# A minibinder for *Panstrongylus* putative salivary lipocalin 4

The target is putative salivary lipocalin 4 from *Panstrongylus*.

Target sequence: MKTFIALTFIGILTYGYAQLVTKTKCKDVTPMDGFSAPEFFTGKWYVTHVQKVTSKTVCQTFDTSAVSSQDLFVSEFTYNKDGQEIPIRCEANSEPVERKLHFSCKSNGNEVFKTEFVVLSTDFKDYAVFYRCVTFTSGSNAGSKADNYLVVSKKSGNEEIPDKAKPFTKDLNLQKCSDLRTLKQIV

Starting binder: QSMSMFEMLVELLRALGISEDEIKELEEAYEAYEKVMSNPGFGAFDDEERKVIERFGDVLMRLKKQLQ

A model of the two together, with the target as the first chain:
Amino acid sequence: MKTFIALTFIGILTYGYAQLVTKTKCKDVTPMDGFSAPEFFTGKWYVTHVQKVTSKTVCQTFDTSAVSSQDLFVSEFTYNKDGQEIPIRCEANSEPVERKLHFSCKSNGNEVFKTEFVVLSTDFKDYAVFYRCVTFTSGSNAGSKADNYLVVSKKSGNEEIPDKAKPFTKDLNLQKCSDLRTLKQIV
Amino acid sequence: QSMSMFEMLVELLRALGISEDEIKELEEAYEAYEKVMSNPGFGAFDDEERKVIERFGDVLMRLKKQLQ
Repeated sequence: MKTFIALTFIGILTYGYAQLVTKTKCKDVTPMDGFSAPEFFTGKWYVTHVQKVTSKTVCQTFDTSAVSSQDLFVSEFTYNKDGQEIPIRCEANSEPVERKLHFSCKSNGNEVFKTEFVVLSTDFKDYAVFYRCVTFTSGSNAGSKADNYLVVSKKSGNEEIPDKAKPFTKDLNLQKCSDLRTLKQIV
Repeated sequence: QSMSMFEMLVELLRALGISEDEIKELEEAYEAYEKVMSNPGFGAFDDEERKVIERFGDVLMRLKKQLQ
């Protein structure tokens, strides 16, 4: 039985790594009809599900806001680098051309990456399903791309996927953040 | 307190007679992989980070073949 269990653990680890080494080309996903960025970009959104476990901090919290005087939508979060929490501020103009938001994301005043952000489904108050494609613009990984599908909730710890969201999530093989924490795959 | 899946894998490999040299190789590859995963650009890895991830995958596949 030990051999079977060892092969099972190897299989799980191999599946996770295989998703990470595939070269990414950003997908052309259909934005939600009637998406309203001013309604969406307020308060905190908590990640509850991810398609890809891209880091130990993939299950993030986004602080969102709108800066009306500058026609900007803002998303702020942190990530760990070498034991340090590094703040990231992402800004997008208020008039998204294709109902897609194009963020410029900065650390210490310097752009590090751009993000194409596409909401697939939301009620603006409880949940959202979105596609994110990141393109690095500086550093050793400049030009590299990565994408993901994420589910977020306005309520920390609420991992229910509403019926309205299920058509957009059913084929994504989403991984629940609480399960990932229990398995110690994320923080 | 509780053991991670990787730590449990290492103990199983020891019990199955995998050599300490091979276990050390796996542990070193995993440590490098974990550093990459602690500092990720959302999965947009540079060439060196990709090599680390691929090295970890290669070690896992070699061990898989040994156990079959």

All structures and binding outcomes described here are predicted by computation, not measured.

## The binder's loop and helix 3

What does F42K/D46T do to the starting binder?

It scores far below the start, which remains the working design. Binder F42 sits among target F77, F113, R132, V134 and F136, while binder D46, in the same loop, hydrogen-bonds to target S140. The variant cannot be placed reliably. Burying charged lysine in a mostly hydrophobic pocket is a likely cost, though D46T may contribute.

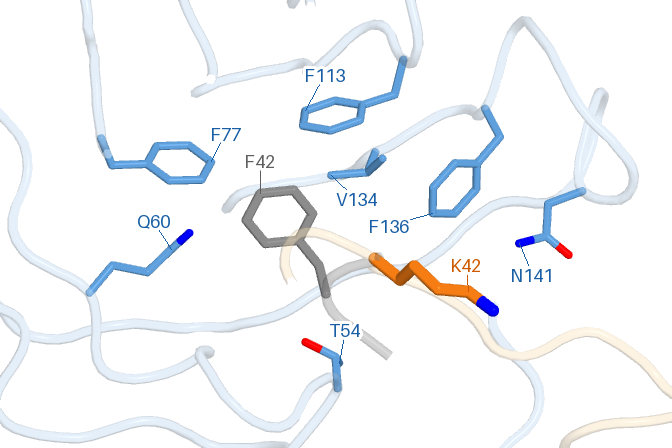
F42K near target F77, F113, V134 and F136, with the old side chain gray, the new one orange and target residues blue. Dashes in these pictures mark polar contacts in a single prediction; only those that persist from model to model count as bonds in the text.

How does the loop respond to N39Y/F42D?

This design also scores far below the start, and its position is uncertain. Binder N39 originally touches target K81 and hydrogen-bonds to target D82. Tyrosine may disrupt those bonds, while aspartate at 42 probably leaves the pocket underfilled and buries a charge.

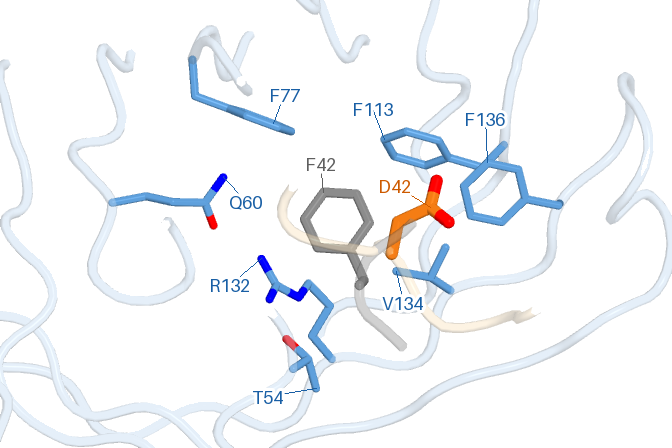
F42D laid onto the earlier pose, near target F77, F113, R132 and F136.

What follows from I53T/E54L in helix 3?

The pair scores above the start and becomes the working design. Binder T53 keeps isoleucine's contacts with target Y17 and V21, and L54 rests against that valine, which glutamate only grazed. Binder Y33 and M37 gain contacts with target Y17 and V53 respectively, and binder E49 gains a hydrogen bond to target N141. Leucine plausibly suits the nonpolar valine better, but neither substitution is tested alone.

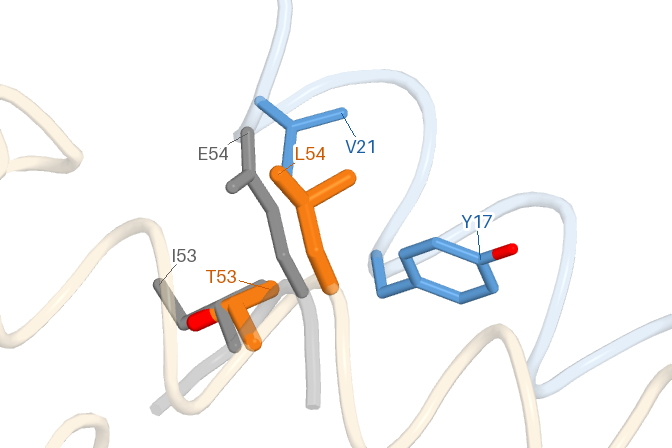
I53T/E54L beside target Y17 and V21.

## Helix 1 and the start of the loop

How does L9K/P40V compare with the working design?

It scores far below, with no dependable pose. Binder L9 in helix 1 lies against target A6, F9 and I10, and binder P40 in the loop meets target Y79. Lysine seems ill suited to that greasy helical face, and losing proline may loosen the loop.

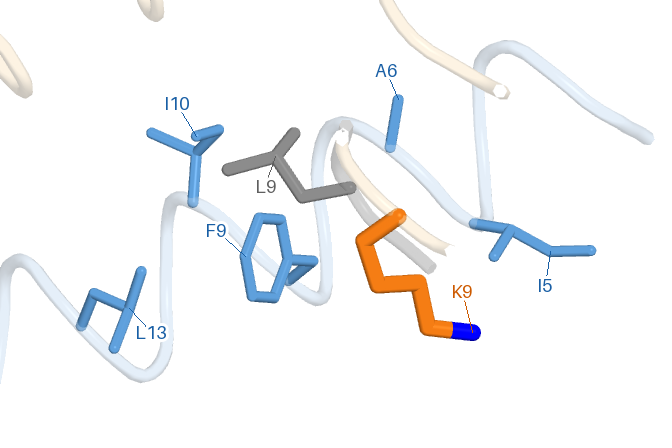
L9K beside target A6, F9, I10 and L13.

What about L16F/N39D?

The result scores far below the working design and has no trustworthy placement. Binder L16 in helix 1 contacts target K2 and T3, while binder N39 now only skirts target K81, D82 and their neighbors. Phenylalanine could crowd the helix contact, or aspartate could repel target D82.

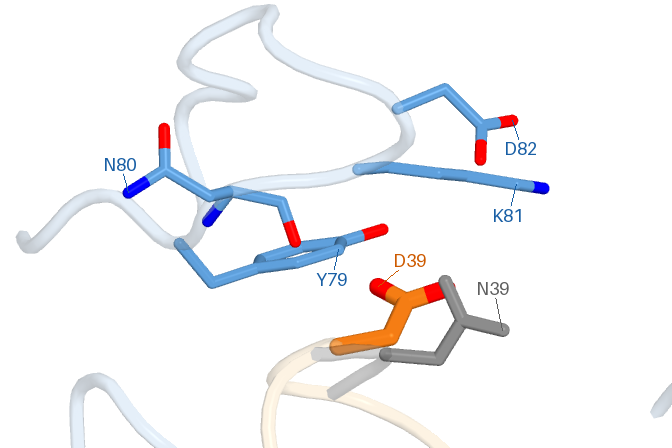
N39D laid onto the earlier pose, near target Y79, N80, K81 and D82.

Where does N39E/G57V land?

It scores far below the working design. Both original residues are peripheral, with binder G57 in helix 3 just brushing target Y17, and the variant's pose is unresolved, so contacts explain little. Added negative charge near target D82 or a branched side chain within the helix might be responsible.

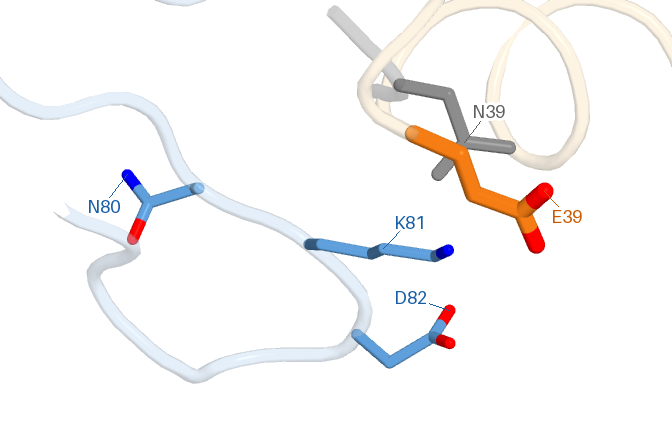
N39E laid onto the earlier pose, near target N80, K81 and D82.

What happens with P40K/L54E, which restores the starting glutamate?

This design scores far below the working design. Binder K40 retains little of proline's contact with target Y79. Binder residue 54 switches from target V21 to L20, which binder R50 and T53 now also touch. In helix 2, binder Y33, E34 and M37 lose their packing against target Y17, K56 and L20 respectively. The rearrangement appears to cost helix 2 its fit, and either substitution could drive it.

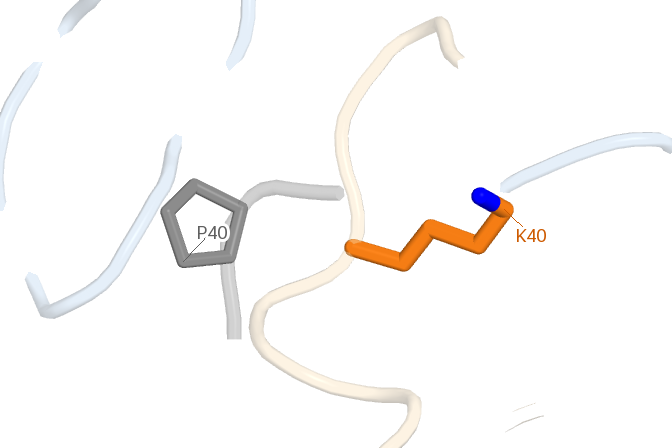
P40K with the old binder laid onto the new pose and no target residue close enough to draw.

## The middle of the loop and outlying contacts

What comes of shortening two loop residues with A44G/D46S?

The variant scores far below the working design. Binder A44 nestles against target F136, S144 and K145, its backbone hydrogen-bonded to target N141; glycine holds no lasting contact. Binder S46 still touches target S140 but lacks aspartate's hydrogen bond. Binder F42 also loses target R132 and V134, suggesting that the wider loop becomes unseated.

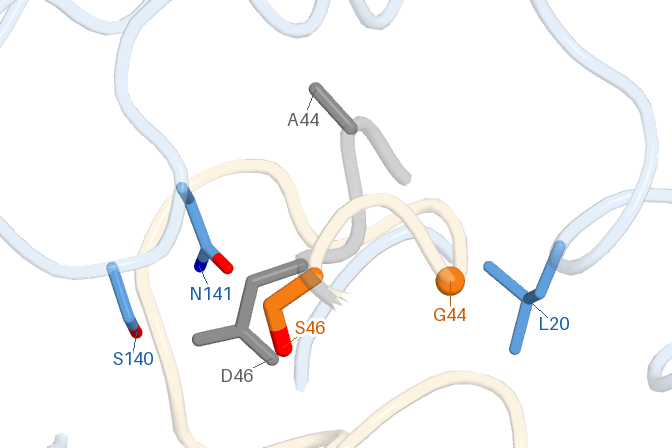
A44G/D46S near target L20, S140 and N141, with the old binder laid onto the new pose.

How does G43F/K64V fare?

It scores far below the working design and cannot be positioned with confidence. Binder G43 in the loop makes only glancing contact with target L20, T54, K145 and A146, as binder K64 in helix 3 does with target L7 and I10. These contacts do not explain the drop, though glycine may allow a turn that phenylalanine cannot.

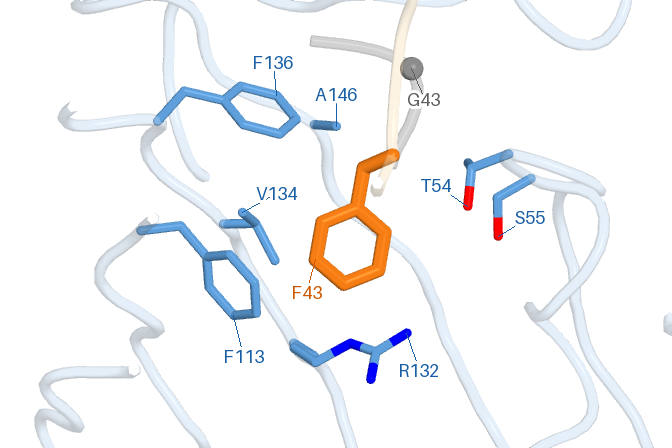
G43F near target T54, F113, F136 and A146.

What is the effect of S4W/P40I?

The design scores far below the working design, leaving its pose in doubt. Binder S4, just before helix 1, touches target K184, where tryptophan may be too bulky. Isoleucine removes the proline that meets target Y79, perhaps freeing a backbone that benefits from restraint.

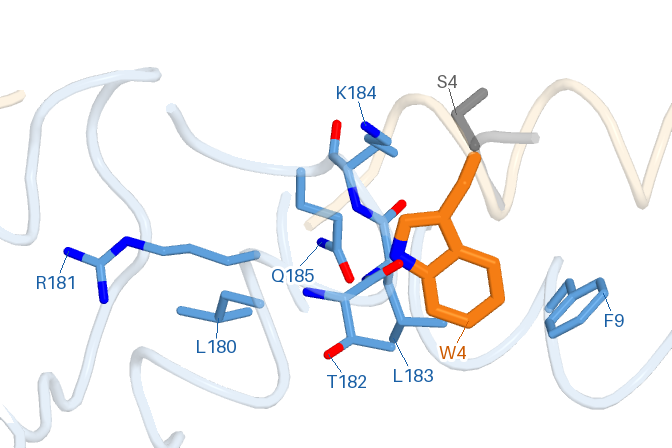
S4W laid onto the earlier pose, near target F9, L183 and K184.

How does helix 3 respond to R50V/K64E?

This pair scores far below the working design, without a reliable pose. Binder R50 touches target V21 and hydrogen-bonds to its backbone, a bond valine's side chain cannot make. That loss is a plausible cause, although the charge reversal at binder position 64 may also matter.

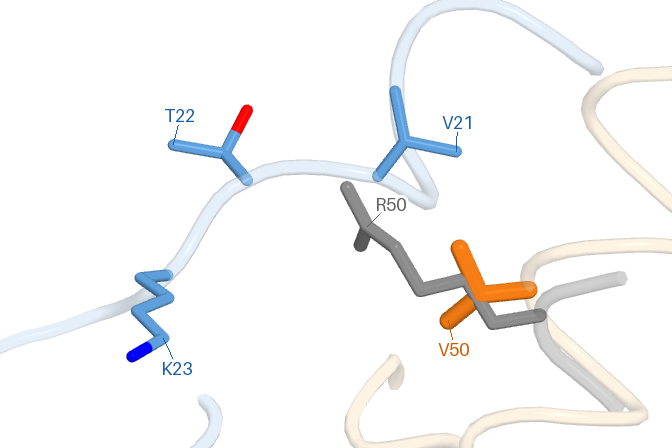
R50V beside target V21, T22 and K23.

What does F6M/A44H do?

It scores far below the working design. Binder position 6 in helix 1 hardly reaches target L13 with either side chain. Binder H44 contacts target F136, N141 and S144 and hydrogen-bonds to the serine, while binder N39 gains a bond to target K81. However, the hydrogen bonds from binder positions 44, 45 and 46 to target N141, S144 and S140 respectively disappear. The larger histidine seems to gain its contacts at the expense of the loop's existing network.

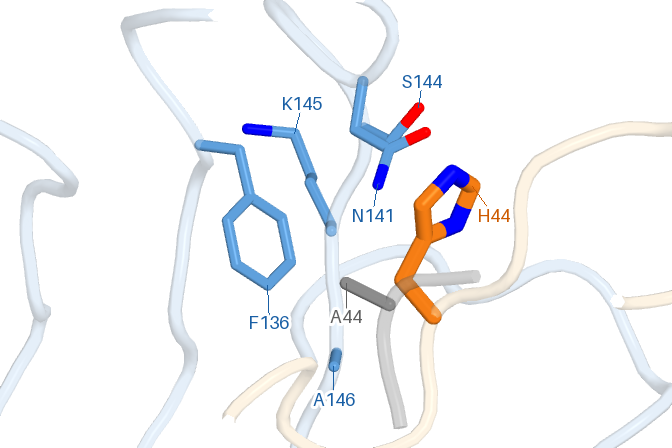
A44H beside target F136, N141, S144 and K145.

## The helical faces and the aromatic pocket

Where does L9M/M37W stand?

It scores far below the working design, and the pose shifts. Binder M9 keeps target F9 and I10 but trades A6 for L13. In helix 2, binder W37 stays against target T54 and S55, yet loses methionine's contacts with target L20 and V53 and the backbone hydrogen bond with target K56. The start of the loop finds new contacts, while binder A44 leaves target S144 and K145. Tryptophan's bulk may displace the loop, but its effect is not isolated.

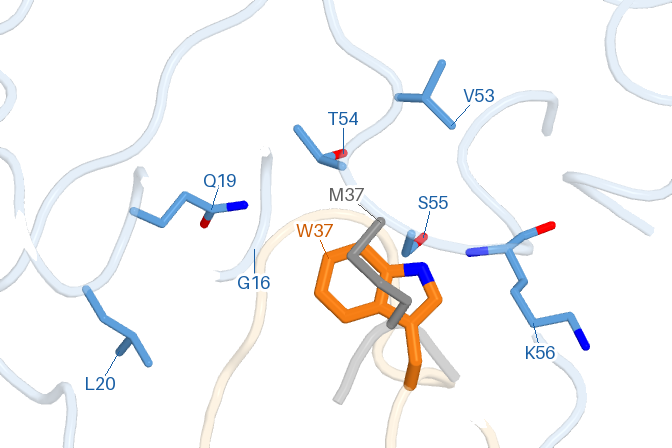
M37W near target L20, V53, T54, S55 and K56.

What results from G41S/F56Y?

This design scores above the working design and replaces it. Binder S41 in the loop lightly brushes target F136, as glycine did, and now N141 too. Binder Y56 in helix 3 remains at the fringe of target L13, and binder L60 loses a contact with target Y17. The contacts do not explain the gain; the added hydroxyls might help the binder's own shape or solvation.

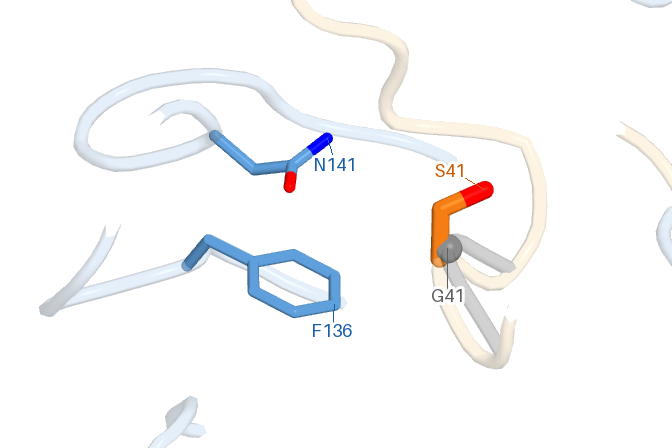
G41S beside target F136 and N141.

How does M5Q/F42V compare?

It scores far below the new working design, with no clear placement. Binder M5 in helix 1 lies against target F9, I12, L13 and L183, a nonpolar patch that probably suits glutamine poorly. Valine keeps binder position 42 hydrophobic but is likely too small to fill the aromatic pocket.

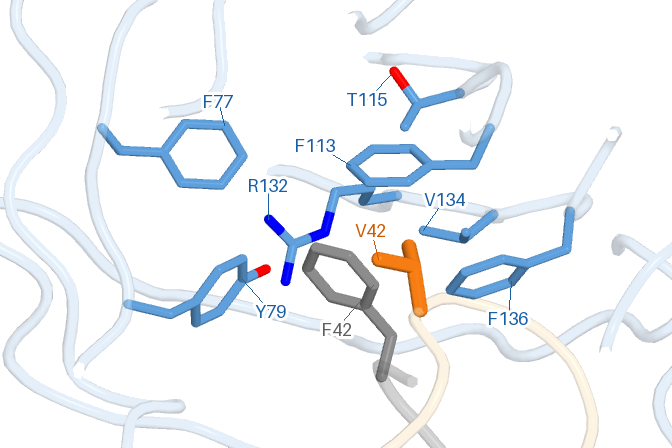
F42V laid onto the earlier pose, near target F77, Y79, F113 and F136.

What about Y56I/L63V in helix 3?

The pair scores far below the working design, and its pose is uncertain. Binder Y56 and L63 scarcely reach target L13 and I10 respectively, so direct contacts offer little explanation. Both replacements are beta-branched and may destabilize the helix or the binder's core.

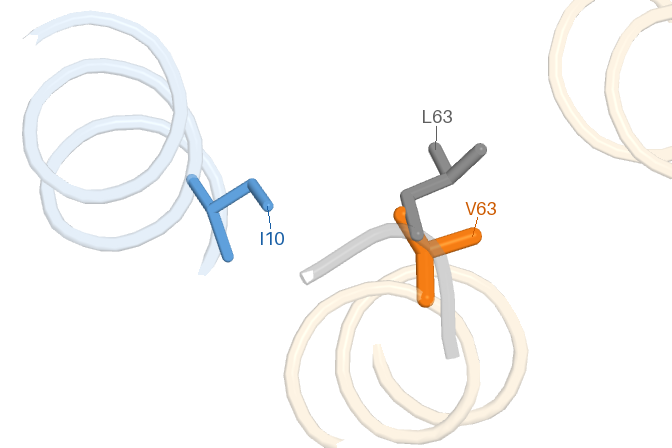
L63V beside target I10.

## The whole interface

The best design carries G41S/I53T/E54L/F56Y. It scores far above the start and has a confidently predicted interface.

Final binder: QSMSMFEMLVELLRALGISEDEIKELEEAYEAYEKVMSNPSFGAFDDEERKVTLRYGDVLMRLKKQLQ

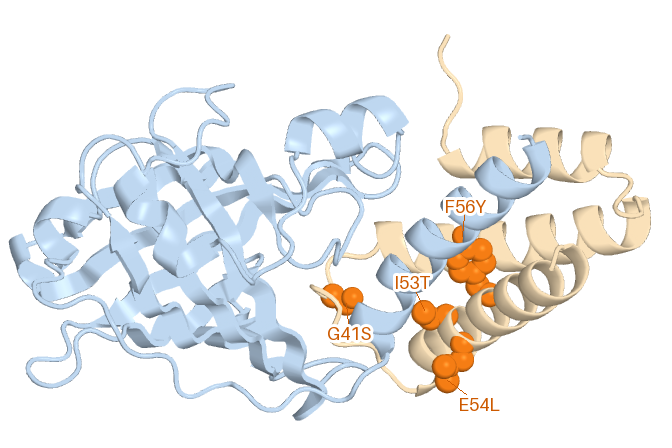
The final complex, with the target pale blue, the binder pale orange and the side chains changed by G41S/I53T/E54L/F56Y as orange spheres.

The predictions favor a binder with two hydrophobic anchors, though the paired substitutions make each position's role an inference. Binder M5, M8, L9 and L12, supported by L60 and L67, cover the target's N-terminal helix with nonpolar side chains. Binder F42 supplies an aromatic ring to the pocket around target F77, F113 and F136.

Around these anchors, the favored binder has a flexible methionine at 37, proline at 40, glycine at 43 and a compact alanine at 44. Its polar contacts include the salt bridge from E34 to target K56 and hydrogen bonds from D46 to target S140 and from R50 to the backbone of target V21. Binder T53/L54 and S41/Y56 are each favored as pairs.

The predictions argue against putting charged or polar side chains in the hydrophobic anchors, shrinking binder F42, adding bulk at 37, 43 or 44, and placing acids at 39. Residues with little target contact also call for care, since they may hold the binder in the shape that fits.